Student: The target is 4a-hydroxytetrahydrobiopterin dehydratase from Leptospira. The site covers a strand and its neighbouring loops and helices, and the binder is a nanobody.

Target sequence: MSDSDNADLKLFKQKLPSGWKIRFRRGVPFLSKVFSFQTYLAGVEFVHSLAHVAEKFHHHPDLFLSYRKVTVEIYTHSKDTITDLDLRFAKETEKIFKYR

Starting nanobody: EVQLVESGGGVVQPGGSLRLSCAASGFTFSSRMMYWYRQAAGIERELIASISSKGATGYVDSVKGRFTISRDNSENTMYLQMNSLRAEDTGLYYCAKIPDGVVVDLDELSDEYLVWGQGTLVTVSS

Co-folded model of the target and the binder:
Amino acid sequence: MSDSDNADLKLFKQKLPSGWKIRFRRGVPFLSKVFSFQTYLAGVEFVHSLAHVAEKFHHHPDLFLSYRKVTVEIYTHSKDTITDLDLRFAKETEKIFKYR
Amino acid sequence: EVQLVESGGGVVQPGGSLRLSCAASGFTFSSRMMYWYRQAAGIERELIASISSKGATGYVDSVKGRFTISRDNSENTMYLQMNSLRAEDTGLYYCAKIPDGVVVDLDELSDEYLVWGQGTLVTVSS
């Protein structure tokens, strides 16, 4: 089963955890969500936790830390599109956020 | 100027095959995700296949296993090999790309924002 063998991005979107979006940058799709925190340092801790997940998955998001917010963007660079690996990362990100 | 020109359409019997081409110019084809759409008479255009810049492919269920999308980045050309054709495959086939502008949400993407070719007609008749 191919990670990107279905062209229907609306069906892919339905698999995403709440608040995640499919966006396009120069025609390349990626998954994105903004997470909010009570403190700036809670955001730093979230980024640190996600860095460990990225190393474990051998699959790395772009993480943007701003004041009490972290934006997570991810796609599968080797295929230049989104795949089920990105979906799994998004789900793991939600677990990290929930149990922070 | 961005141009997408489809070719290879024609009349074919059920069970037959056709190979469509999409010649692209005016943009960096090798770095863009490309799409095939089709439109039957009186119906909205339907996305049927996609291919990333690195060759990752996607298909809708109605064509999976029968159609193969491919690309040749050195020739700036995308292809659609259509096998086991059926009457319901009859329609106008378009190649398309998402515009190169700023970041766009999937929910804001509509047919009027896509870049289209003129289409090539495929008729499957017994």

How should I read the comparisons?

Tutor: The structures and binding effects are all predicted rather than measured, so they may be mistaken. Each mutant is compared with the template, the best design so far. Numbering runs sequentially along each chain, and substitutions are always in the nanobody.

Student: What does K54H do in CDR2?

Tutor: Lys54 hydrogen-bonds to the backbone of target His77 and rests against Lys79 and Asp80. Predicted binding is reduced. Histidine keeps the packing but loses the hydrogen bond, probably because it lacks lysine's reach. The starting design remains the template.

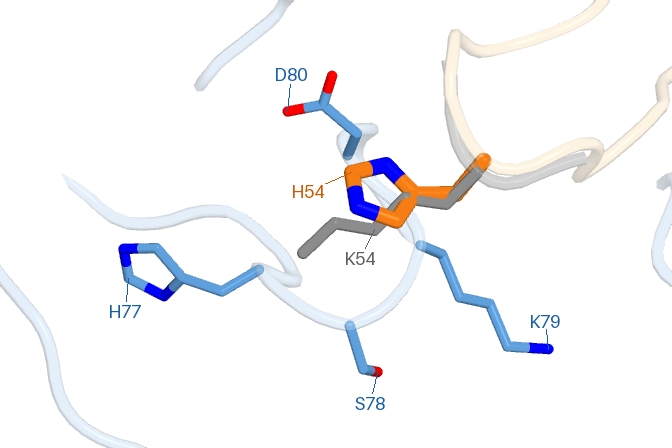
K54H beside target His77, Ser78, Lys79 and Asp80, with the old side chain gray, the new one orange and target residues blue. Each close-up shows one of several predicted models, with close polar atoms joined by dashes; the text follows the consensus of the predictions, so the two can differ.

Student: And Y35R, in CDR1?

Tutor: Tyr35 lightly brushes target Phe24 and Gly27. This mutant underperforms in silico. Arg35 only grazes target Ala7, and binder Ser52 loses contact with target Thr81, although binder Leu106 picks up target Lys10. An aromatic ring may suit these largely nonpolar neighbours better than a charge does.

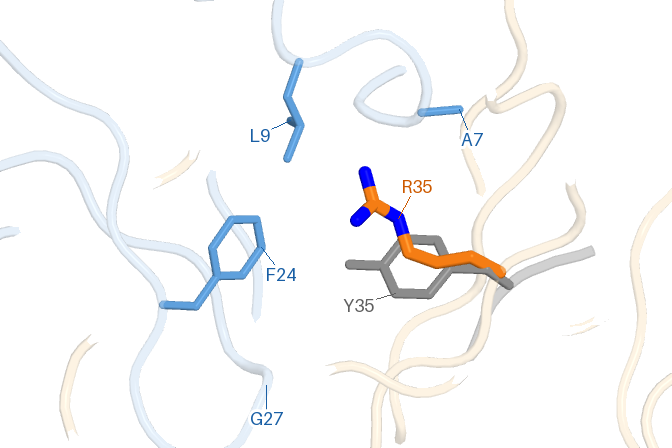
Y35R with target Ala7, Leu9, Phe24 and Gly27.

Student: What about S52Y+V103T?

Tutor: Ser52 in CDR2 hydrogen-bonds to the backbone of target Lys79 and sits against Asp80 and Thr81. Val103 in CDR3 contacts target Arg23, Arg25 and Phe30. The pair is expected to reduce affinity greatly. No reliable binding arrangement emerges, so the new contacts are unknown. Tyrosine may be too large for serine's place, but the two effects cannot be separated.

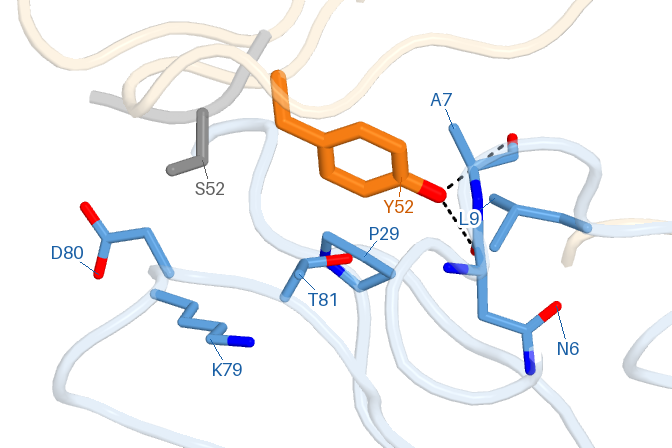
S52Y among target residues including Pro29, Lys79, Asp80 and Thr81.

Student: How does I98F+V103E fare?

Tutor: Ile98, also in CDR3, lies against target Phe24 and Gly27, while Val103 touches those two target arginines and Phe30. Predicted binding is improved, and this becomes the template. Glu103 forms salt bridges with target Arg23 and Arg25, Phe98 keeps isoleucine's partners, and binder Tyr35 gains a hydrogen bond to the backbone of target Gly27. Charge pairing and fuller aromatic packing could both contribute.

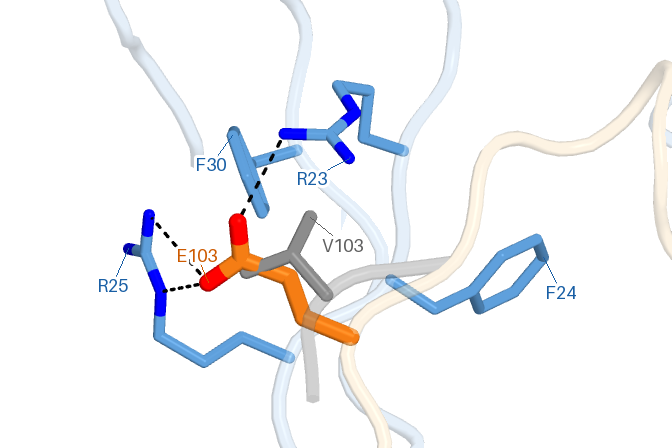
V103E with target Arg23, Phe24, Arg25 and Phe30.

Student: What happens with K54N+Y59W?

Tutor: Lys54 reaches the backbone of target His77, and Tyr59 in CDR2 makes backbone hydrogen bonds with target Asp5 and Ala7. The mutant is expected to be a much weaker binder. Both new residues merely skim the target, those bonds disappear, and binder Ser52 loses its bond to target Lys79. CDR2 seems to loosen broadly, though either substitution could be responsible.

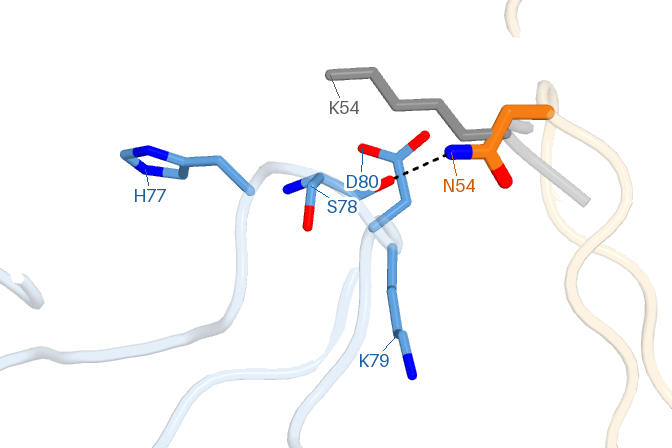
K54N near target His77, Ser78, Lys79 and Asp80.

Student: And F98I+L109F?

Tutor: Phe98 rests on target Phe24 and Gly27, whereas Leu109 in CDR3 has no lasting contact. The combination is expected to hurt binding. Ile98 touches the same partners and Phe109 stays unengaged, but the bond from binder Tyr35 to target Gly27 goes. That bond arrives and leaves with Phe98, suggesting that the ring helps position it.

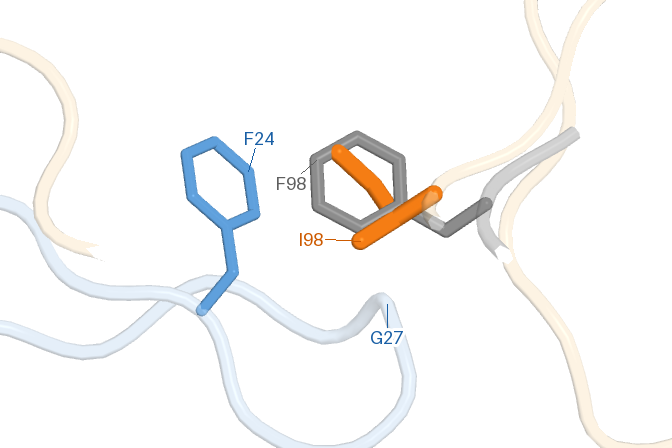
F98I against target Phe24 and Gly27.

Student: What does D107K do?

Tutor: Asp107 in CDR3 forms a salt bridge with Lys13 on a target helix. Predicted binding is sharply reduced, and the nanobody can no longer be placed with confidence. Reversing the charge probably turns an attraction into a repulsion between two lysines.

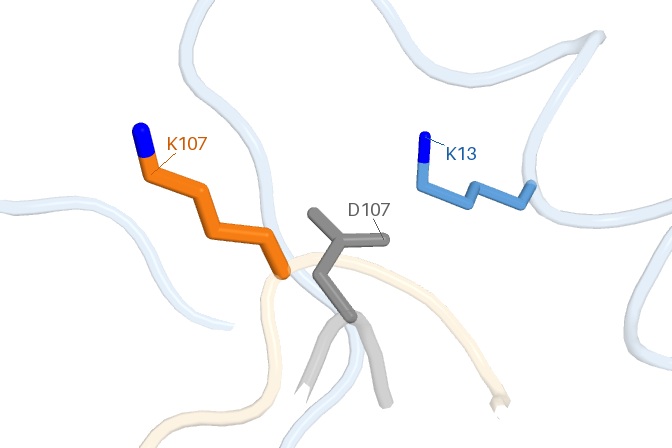
D107K and target Lys13.

Student: How about S50F+S52E in CDR2?

Tutor: Ser50 just grazes target Ala7, while Ser52 bonds to the backbone of target Lys79 and touches Asp80. This mutant underperforms badly in silico, with no dependable model of the complex. Phenylalanine might crowd the interface, and glutamate might be repelled by target Asp80, but neither is tested alone.

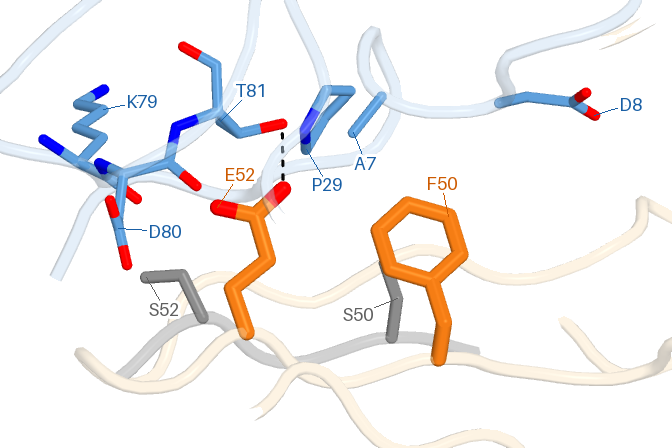
S50F+S52E with target residues including Ala7, Lys79 and Asp80.

Student: What about Y59N?

Tutor: Tyr59 pairs its backbone with target Asp5 and Ala7. Predicted binding is essentially unchanged, and the template keeps tyrosine. Asn59 makes only glancing contact with target Ala7 and Asp8. The contacts do not explain why losing the bonds costs so little; perhaps this target loop adds little to the interaction here.

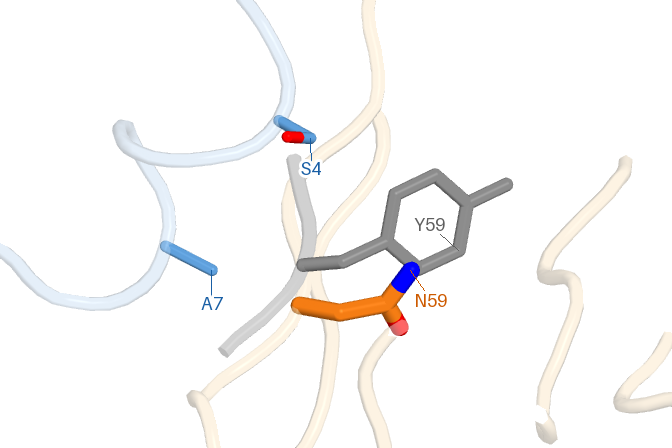
Y59N near target Ser4 and Ala7.

Student: And S52Q+G58L?

Tutor: Ser52 holds the backbone of target Lys79, and Gly58 in CDR2 lightly meets target Asp5, Asn6 and Ala7. These substitutions are expected to hurt binding severely. The complex is too uncertain to read contacts from. Every mutant that enlarges Ser52 shares this result, suggesting limited room, although each carries a second substitution. Here leucine also adds bulk where glycine has no side chain.

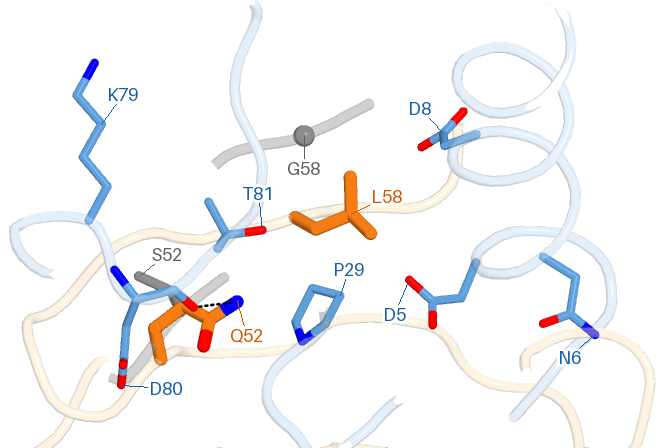
S52Q+G58L with target residues including Asp5, Asn6, Lys79 and Asp80.

Student: What comes of M33S+S110T?

Tutor: Met33 in CDR1 leans on target Pro29, and Ser110 in CDR3 has no stable partner on the target. The pair is expected to enhance affinity and is carried into the template. Ser33 only brushes target Gly27 and Asp80, and Thr110 makes no lasting contact. The contacts offer no clear explanation, though a smaller residue at 33 might relieve crowding.

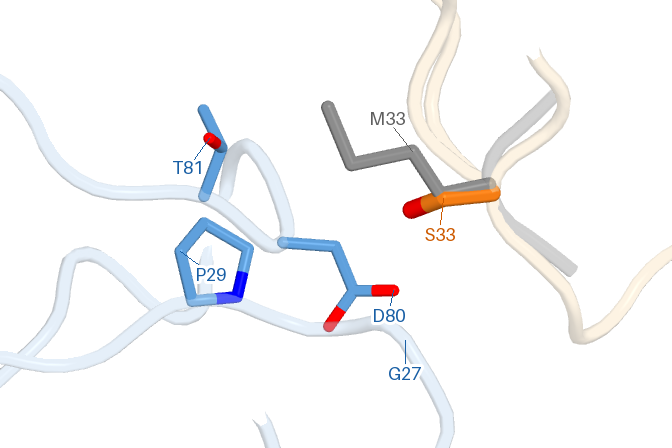
M33S with target Gly27, Pro29, Asp80 and Thr81.

Student: What about P99R in CDR3?

Tutor: Pro99 has no persistent contact with the target. The mutant outperforms the template in silico and replaces it. Arg99 has none either, but binder Asp105 now lies against target Arg23 and forms a salt bridge with it. The effect looks indirect: removing proline's backbone constraint may let CDR3 settle more favorably.

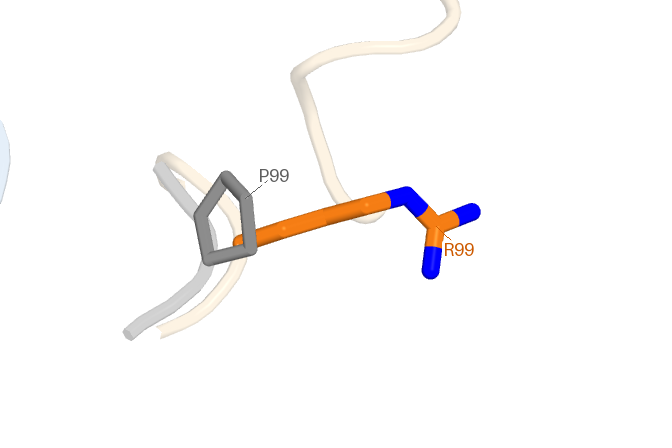
P99R, with no target residue near enough to be drawn.

Student: How does F98M+E103Y compare?

Tutor: Phe98 contacts target Phe24 and Gly27, and in this template Glu103 forms a salt bridge with target Arg25. A far weaker binder is expected. Met98 keeps the same neighbours, Tyr103 lies against target Arg25 and Phe30, and binder Leu109 reaches target Phe24, but the salt bridge is gone. The added packing apparently cannot make up for losing the charge, the ring at 98, or both.

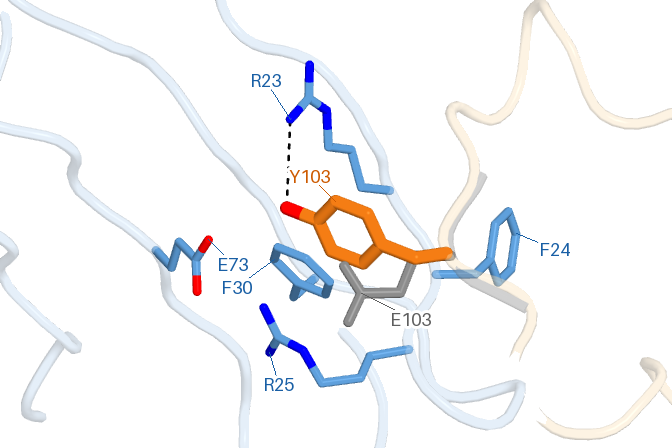
E103Y with target Arg23, Phe24, Arg25, Phe30 and Glu73.

Student: And D107S?

Tutor: Asp107 still pairs with target Lys13. Serine is expected to reduce affinity greatly, and it makes no sustained contact. Since a neutral residue is costly here as well as a positive one, the salt bridge itself probably matters, beyond any repulsion that lysine introduces.

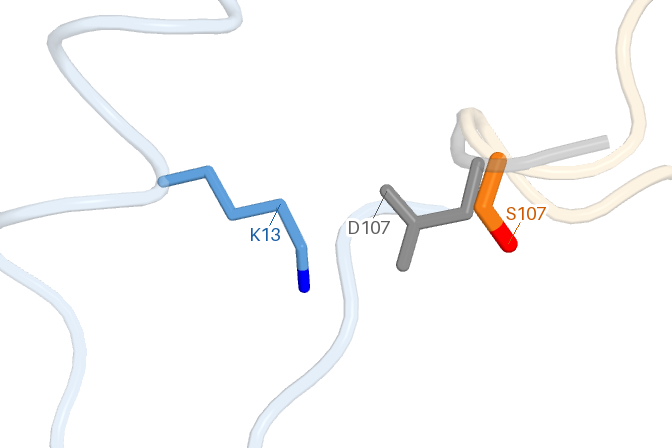
D107S and target Lys13.

Student: What does S33R+F98I do?

Tutor: Ser33 sits loosely by target Gly27, Val28 and Asp80, while Phe98 meets target Phe24 and Gly27. Predicted binding is reduced. Arg33 touches target Pro29 and hydrogen-bonds to Thr81, Ile98 keeps the ring's partners, and binder Leu109 gains contact with target Phe24. However, binder Tyr35 again loses its bond to target Gly27. That fits a supporting role for Phe98, though bulk at 33 may also cost something.

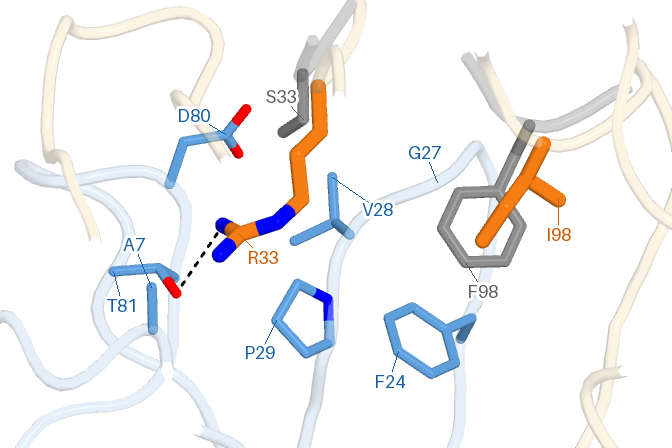
S33R+F98I with target residues including Phe24, Gly27, Pro29 and Thr81.

Student: What about V102P+D107I?

Tutor: Val102 in CDR3 skims target Phe24, Arg25 and Arg26, and Asp107 pairs with target Lys13. The mutant underperforms by a wide margin in silico and has no trustworthy placement. Isoleucine cannot form the salt bridge, which may be enough to explain this, given the other substitutions at 107. Proline could also distort the loop.

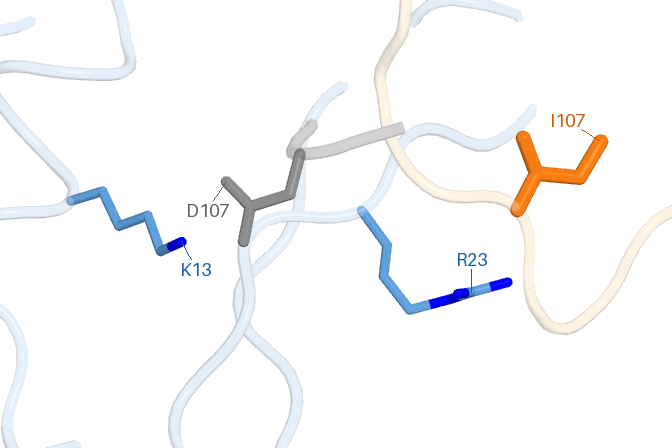
D107I laid onto the template's pose, with target Lys13 and Arg23.

Student: Which design comes out best overall?

Tutor: The one carrying M33S+I98F+P99R+V103E+S110T. It is expected to be a much stronger binder than the starting nanobody, and its interface is modelled with confidence.

Its sequence: EVQLVESGGGVVQPGGSLRLSCAASGFTFSSRSMYWYRQAAGIERELIASISSKGATGYVDSVKGRFTISRDNSENTMYLQMNSLRAEDTGLYYCAKFRDGVEVDLDELTDEYLVWGQGTLVTVSS

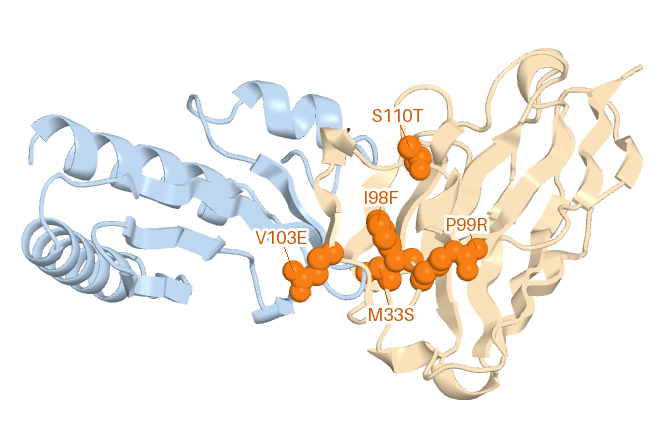
The whole final complex, with the target pale blue, the binder pale orange and side chains that differ from the start as orange spheres.

Student: So what does this target want from a binder?

Tutor: The predictions favor an acidic CDR3 running along the target's basic strand. Binder Glu103 pairs with target Arg25, and binder Asp105 with target Lys21 and Arg23. On the nearby helix, target Lys13 pairs with binder Asp107, the charge best supported by single substitutions. Binder Val104 and Leu106 add nonpolar packing and backbone hydrogen bonds to target Phe24 and Ile22, respectively. Aromatic residues are favored at binder positions 98 and 35, beside target Gly27.

In CDR2, the predictions favor a small hydrogen-bonding serine at 52 and a long lysine at 54, which bond to the backbones of target Lys79 and His77. Arginine is preferred over proline at binder position 99, apparently indirectly, while Ser33 and Thr110 are supported only as a pair. Position 59 tolerates asparagine.

They argue against removing the binder's negative charge at 107, putting arginine at 35 or shortening Lys54. With less certainty, because those substitutions come in pairs, they also disfavor bulk at 50, 52 and 58, and replacing Phe98 or Glu103.